The starting design is a 68-residue minibinder that lies along an exposed strand of an Acinetobacter acyl-CoA thioester hydrolase. All structures and binding changes described here come from computer prediction, with nothing measured in the lab.

Target sequence: MNIKSKSYPLVTMDKLRYSDTDRQGHINNALFSTFLETGRVEILYNQKIINQSNETEFVIANLTIQFISEILWPGYIETKTAIKKIGTSSIIFEQVIYQAEKQCAAAETVIVQINKSNRQPSPLTNMDIQELNKYLRES

Starting binder: SREYVLEHGGVKVTLRMEDGRPYVQVTANPWSRDWPDERRIRAMIELFARSFEREFFAMPAADFRDFS

Modelled complex:
């Protein structure tokens, strides 16, 4: 069994749009961040996983994208998402983008929960941490 | 290798080449009242990529697969 393919508990799919192609027929590189966002929001804004109060929000502190291969229209891509680490107020995501069997990108994103009114770190609840643990990268 | 940096509204976007592969790094201060949401960060990456596509993302086609 391929241990790397089992490391990512969440897979999301995006259908490619012709309007997103550049002049050479490749998907614009800026959209890689959009595909990564699709994967993260399935966890961050899923109320069965995180019961976020109206007083907090999730914000990006760091995002790193390595571009490995072009994405070709037509078709779809798959974004594979896992959590690398859960901190007191932070979540580090690891993600990869595939088109069929070809890896197109690798990424790491640091998300922080903050209190909206004072913009200070807001701890994740124990219940949120228990649900988030289900998305840790499998060993 | 060459590095391109854009800073605006409390967000820093860096484009660089490492071992023949492009990297984008975004750093933001999450405690700043000027912090933009993720949609704005994505828009900044898009605008930056459009502005420097020929200079940065026209790096060797082998890393981006030559489709000729």

The binder's third strand pairs backbone to backbone with the target strand running from Ala61 to Phe67. The loop that follows rests Trp31 against the target's Gln120 and Pro121, and Trp35 against its Val59 and Ile60. The binder's helix then crosses a target helix, touching Asn29, Ala30 and Glu37. Each variant is built on the best design so far, the reference, and compared with it.

The V24L/E38N/A49F variant is predicted to bind far more tightly than the starting design. Binder Glu38 sat near the target's Glu37, a pairing of like charges, though it also had a salt bridge to the target's Arg40. Neutral Asn38 instead hydrogen bonds to the backbone of target Phe58 and Ile60. Where the binder's alanine made no lasting contact, Phe49 reaches target Asn29, Ala30 and Phe67. Binder Leu24 keeps its strand pairing and shifts its packing from target Phe67 to Ile65. Less repulsion and more buried surface could both contribute, and all three mutations enter the reference.

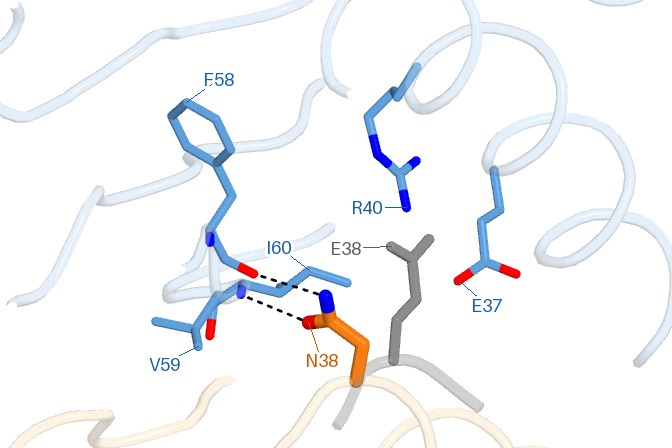
E38N beside target Glu37, Arg40, Phe58, Val59 and Ile60, with the old side chain in gray, the new one in orange and target residues in blue. Dashes in these pictures mark polar contacts in a single prediction; the text goes by what most predictions agree on, which may be fewer bonds.

Once Y23T/P36L is made, the binder is expected to grip more loosely than the reference. Binder Tyr23 lay against target Thr64, which the shorter threonine only grazes. Leu36 brushes target Val59, where proline had no steady contact, but it gives up a ring that may have stiffened the binder's loop. The pair is dropped.

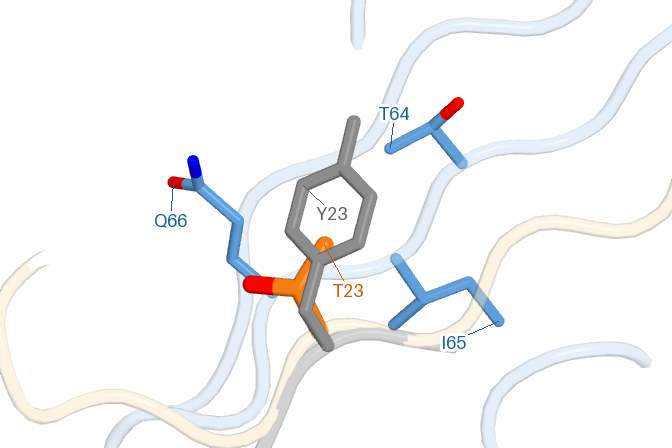
Y23T with target Thr64, Ile65 and Gln66.

The binder bearing Y23T/W35Y sticks about as well as the reference in the prediction. Thr23 again makes little contact. Binder Trp35, which in the reference rests on target Ile114, becomes a tyrosine that lies against Val59, Ile60 and Arg119 and hydrogen bonds to the Ile60 backbone. Gains and losses may cancel, and the reference stays.

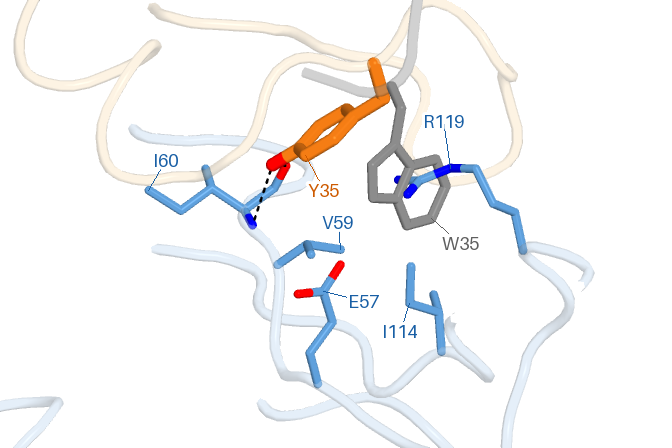
W35Y among target Glu57, Val59, Ile60, Ile114 and Arg119.

With P36L/D37S, predicted binding is looser. Neither binder residue had a lasting contact before, and afterwards Leu36 merely skims target Val59 and Arg119. The contacts explain little, but both variants containing P36L have lost ground, which suggests that the proline helps shape the loop.

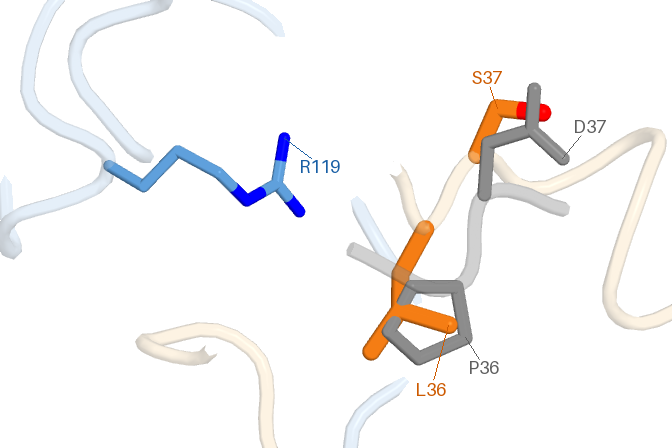
P36L and D37S near target Arg119.

For W35Y/I41A, computed binding is stronger than the reference's. Binder Tyr35 leaves target Ile114 to pack on Val59 and Ile60, with hydrogen bonds to the Ile60 backbone and to Arg119, while binder Trp31 picks up Ile114. Ala41 gives up the isoleucine's contact with target Ile60. The smaller side chain may let the loop settle, though the two effects cannot be separated. Both mutations are carried forward.

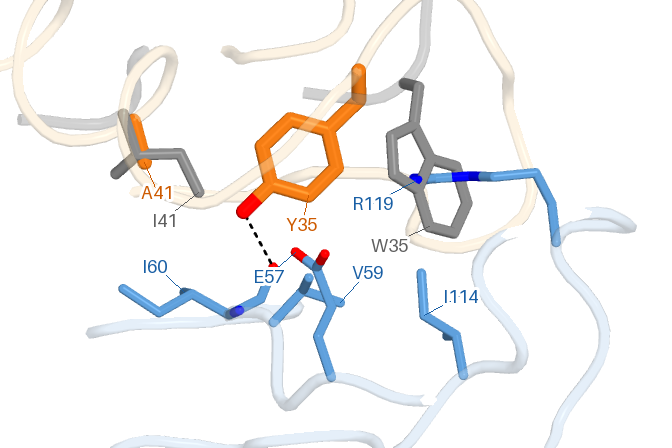
W35Y and I41A with target Glu57, Val59, Ile60, Ile114 and Arg119.

Q25R/R42A/F49R sharply lowers predicted affinity. At binder position 25, arginine loses glutamine's hydrogen bond to target Asn62 and its packing on Thr64. Ala42 cannot form the salt bridge to target Glu37. Arg49 only brushes target Asn28 and Asn29, leaving Ala30 and Phe67, a nonpolar patch that probably suits a ring better than a charge. Any of these losses could contribute, and none of the mutations is kept.

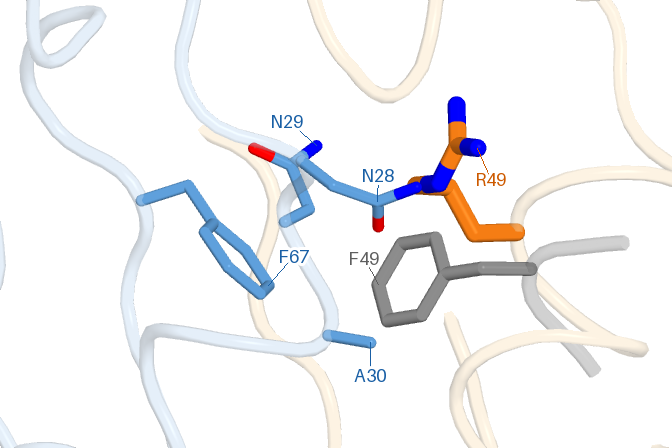
F49R beside target Asn28, Asn29, Ala30 and Phe67.

The Y23R/F56Q variant is predicted to bind about as tightly as the reference. Binder Arg23 lies on target Thr64 much as the tyrosine did. Gln56 loses the phenylalanine's packing against target Asn29 and Phe67, while binder Leu24 gains contact with Phe67, perhaps in compensation. The reference is unchanged.

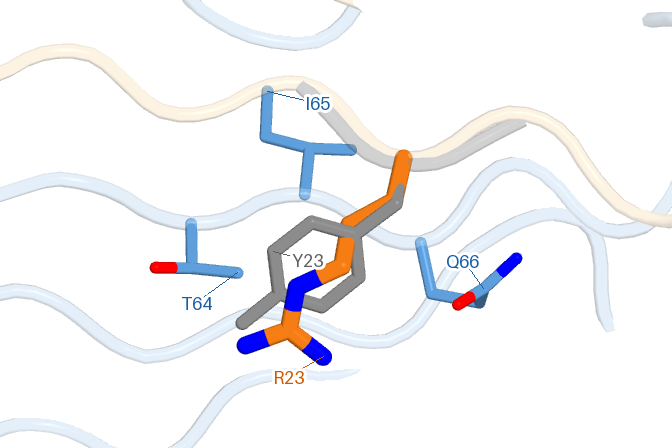
Y23R with target Thr64, Ile65 and Gln66.

After W31D/R42K/F64L, the modelled grip is far looser, and the binder shifts on the target. Binder Trp31 covered target Val112, Ile114, Gln120 and Pro121, a largely nonpolar surface that the small, charged aspartate abandons. Leu64 likewise loses the phenylalanine's contacts along target Phe67 to Glu70. Lys42 preserves the salt bridge to target Glu37, so the missing rings are the likelier cause.

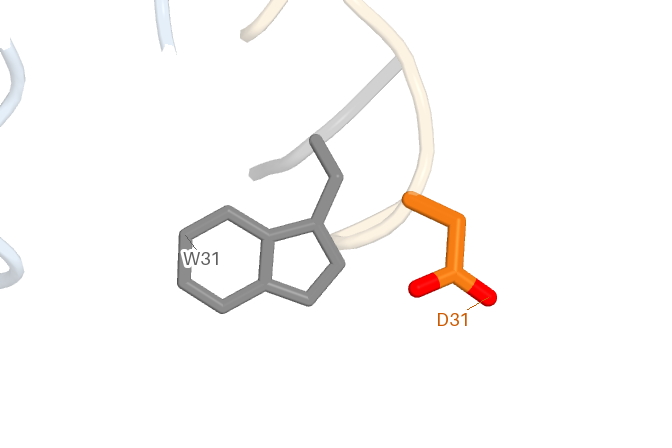
W31D with the old binder laid onto the new pose and no target residue close enough to draw.

A binder carrying R21V/V26L is expected to stick far less well. Binder Arg21 stretched across target Gln66 and Ile68, whereas valine hardly reaches the surface. Leu26 keeps its backbone pairing with target Leu63 but no longer packs against it. A longer side chain may fit poorly here, even though it is just as hydrophobic.

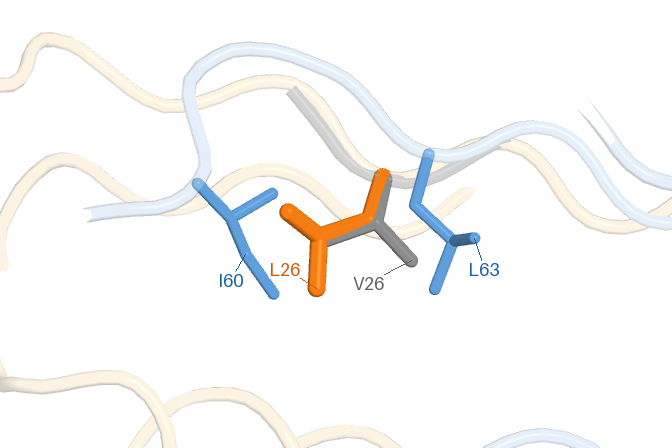
V26L next to target Ile60 and Leu63.

Y35F/E46D comes out much looser in the prediction. Without the hydroxyl, binder Phe35 still touches target Val59 but loses the hydrogen bond to the Ile60 backbone, and its own backbone bond to Arg119 goes too. Binder residue 46 only grazes target Ala30 with either acid, so suspicion falls mainly on the missing hydroxyl.

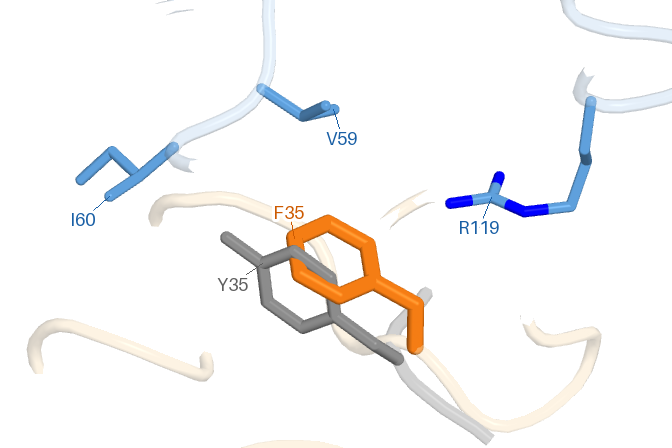
Y35F with target Val59, Ile60 and Arg119.

For P36Q/D37A, modelled binding is far weaker. Ala37 removes a binder charge close to target Glu57, which might seem helpful. However, Gln36 loses the hydrogen bond that the proline's backbone made to target Arg119, and neighboring Tyr35 loses its hold on target Val59 and the Ile60 backbone. Again, the shape of the loop appears to matter.

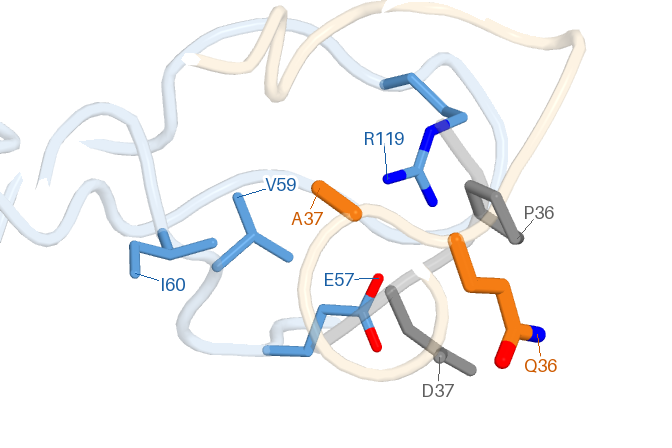
D37A and P36Q near target Glu57, Val59, Ile60 and Arg119.

D37I/F49K brings a large drop in predicted affinity. Binder Ile37 trades the like-charge approach to target Glu57 for packing on Val59. Lys49 rests on target Asn28, giving up the ring's contacts with Asn29, Ala30 and Phe67. As with arginine, a flexible, charged side chain seems a poor cover for this patch, although position 37 may share the blame.

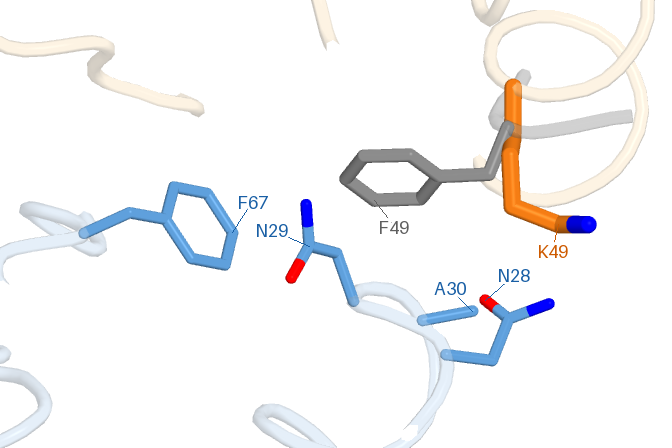
F49K beside target Asn28, Asn29, Ala30 and Phe67.

The N38D/F64R variant is predicted to bind far less tightly. Binder Asp38 keeps a hydrogen bond to the target's Ile60 backbone but loses the one to Phe58, plausibly because a carboxylate cannot donate as an amide does. Arg64 forms a salt bridge with target Glu70 in place of the ring's broad packing from Phe67 to Glu70. The new charge pair does not appear to make up for these losses.

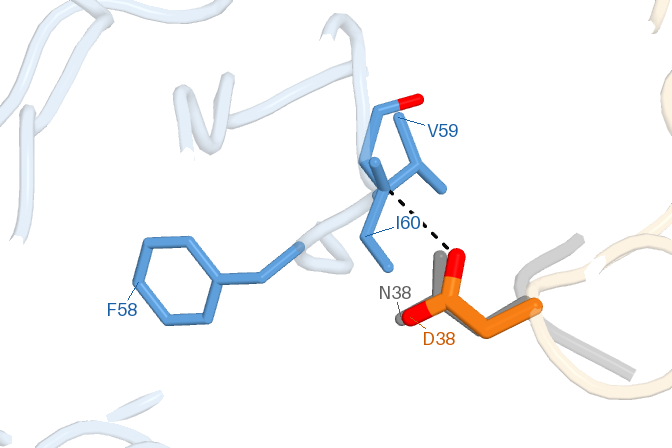
N38D with target Phe58, Val59 and Ile60.

Once Y23T/W31A/F64R is made, the expected grip is much looser. Binder Thr23 moves its contact from target Thr64 to Gln66. Ala31 vacates the target surface from Val112 to Pro121 that tryptophan covered, and Arg64 only skims target Glu70. The same two rings are missing as in W31D/R42K/F64L, so the damage at position 31 need not depend on adding a charge.

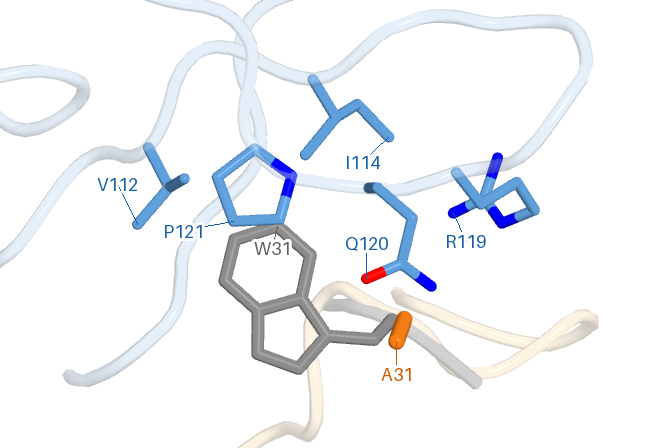
W31A facing target Val112, Ile114, Arg119, Gln120 and Pro121.

The binder bearing R21Y/N38D sticks far worse in the model. Binder Tyr21 covers target Gln66 and Ile68 just as arginine did. Asp38 still touches target Ile60, but this time loses the backbone hydrogen bonds to both Phe58 and Ile60. Together with the earlier N38D variant, this points to the amide as the useful feature.

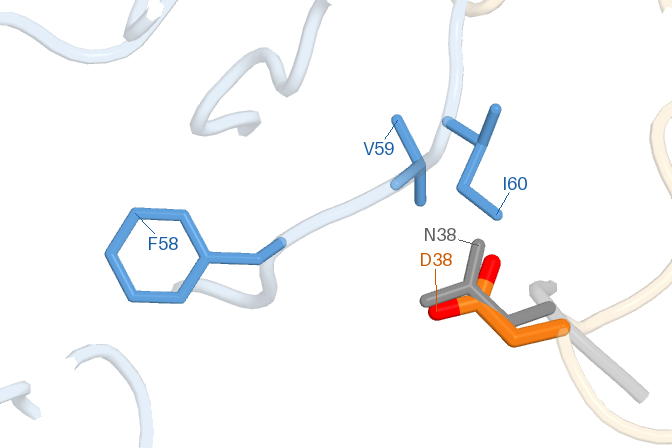
N38D against target Phe58, Val59 and Ile60.

With R21F/Y35F/E53F, predicted binding is much looser. Binder Phe21 maintains the packing on target Gln66 and Ile68. Phe53 removes a like charge near target Asp22 but finds no steady contact. Phe35 once more lacks the hydrogen bonds to target Ile60 and Arg119, consistent with this position needing a polar group on its ring.

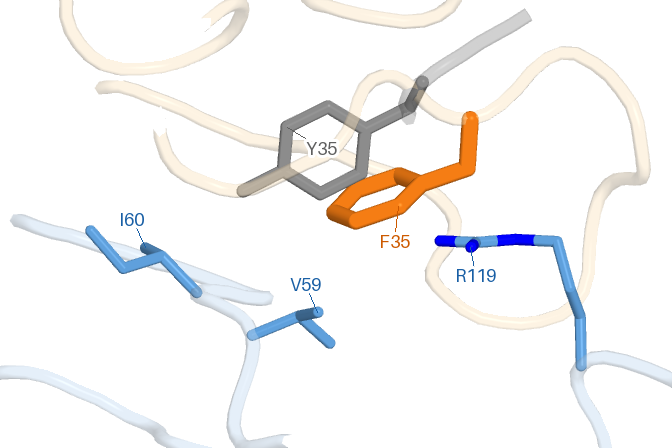
Y35F beside target Val59, Ile60 and Arg119.

For Y23T/P60Q, computed binding is stronger than the reference's. Binder Thr23 gives up tyrosine's packing on target Thr64, and Gln60 just brushes target Glu70, where proline had no lasting contact. These contacts do not explain the gain. Replacing a proline could relax the binder's helix, but that is conjecture. Both mutations join the reference.

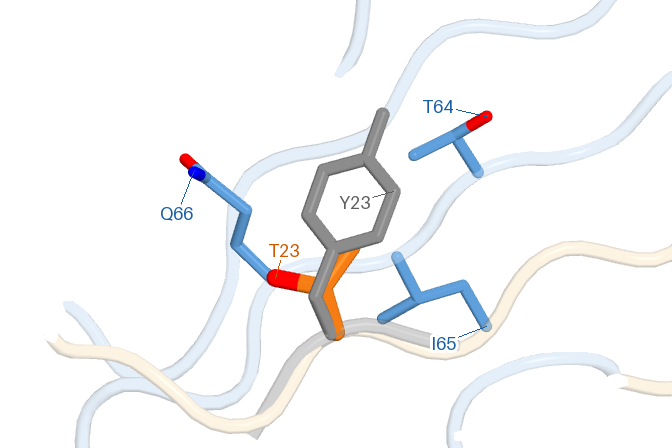
Y23T alongside target Thr64, Ile65 and Gln66.

L24H/V26L/F57W greatly reduces predicted affinity. The strand pairing survives, but the more polar binder His24 moves its packing from target Ile65 to Phe67, and Leu26 again fails to pack on target Leu63. Binder Trp57 touches target Gln24 as phenylalanine did. A poorer side-chain fit along the strand is the likeliest reading.

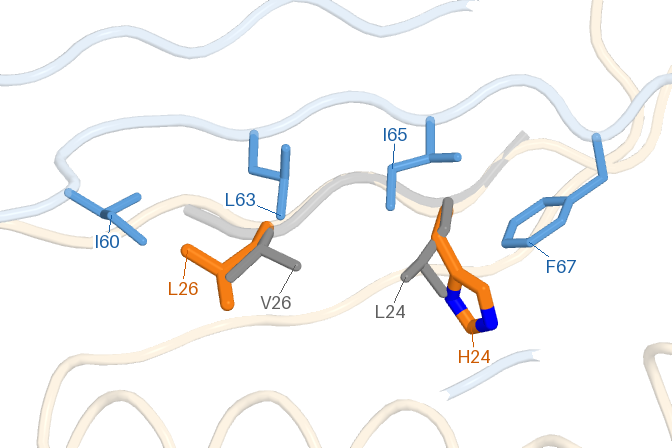
L24H and V26L with target Ile60, Leu63, Ile65 and Phe67.

The Q25T/R42L variant is predicted to bind about as tightly as the reference. Binder residue 25 only grazes target Asn62, Leu63 and Thr64, before and after. Leu42 loses the salt bridge to target Glu37 at no evident cost, which suggests that this bridge is dispensable and was not the main problem in Q25R/R42A/F49R. The reference stays.

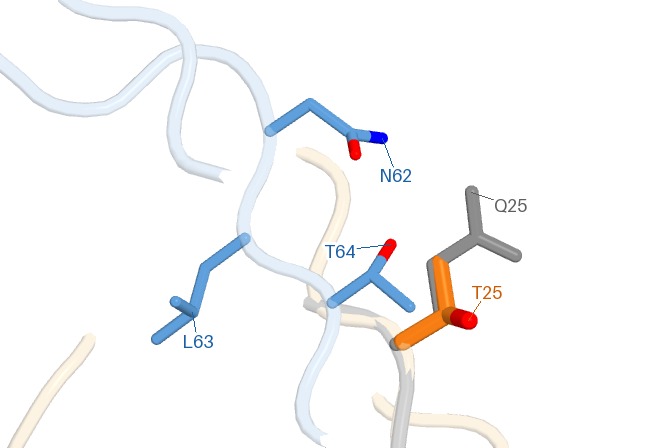
Q25T with target Asn62, Leu63 and Thr64.

The best design overall carries Y23T/V24L/W35Y/E38N/I41A/A49F/P60Q. It has a confidently modelled interface and is predicted to bind far more tightly than the starting design.

Final binder: SREYVLEHGGVKVTLRMEDGRPTLQVTANPWSRDYPDNRRARAMIELFFRSFEREFFAMQAADFRDFS

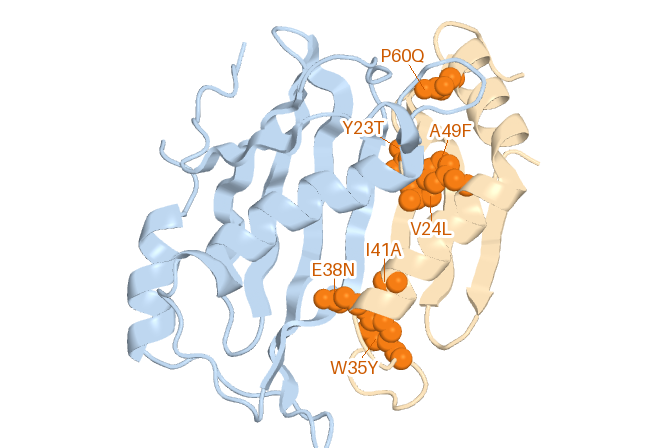
The final complex, with the target in pale blue, the binder in pale orange and side chains that differ from the start as orange spheres.

Because the mutations came in groups, the lessons for individual positions are inferences. The predictions favor a binder strand paired with the target from Ala61 to Phe67, with binder Leu24 on target Ile65 and a compact Val26 on target Leu63. They favor large binder rings on three target surfaces: Trp31 over Val112, Ile114 and Pro121, Phe49 over Asn29, Ala30 and Phe67, and Phe64 along Phe67 to Glu70. The target backbone at Phe58 and Ile60 is best served by neutral hydrogen-bond donors, here Asn38 and Tyr35, with Pro36 probably holding the binder's loop against target Arg119.

Binder positions 23, 25, 42 and 56 look more forgiving. The changes to avoid, on these predictions, are small or charged replacements for the three rings, an acid at binder position 38, leucine at 26, and the loss of Tyr35's hydroxyl or of Pro36. Arg21 is also worth keeping, since every variant that replaced it was predicted to bind far more weakly.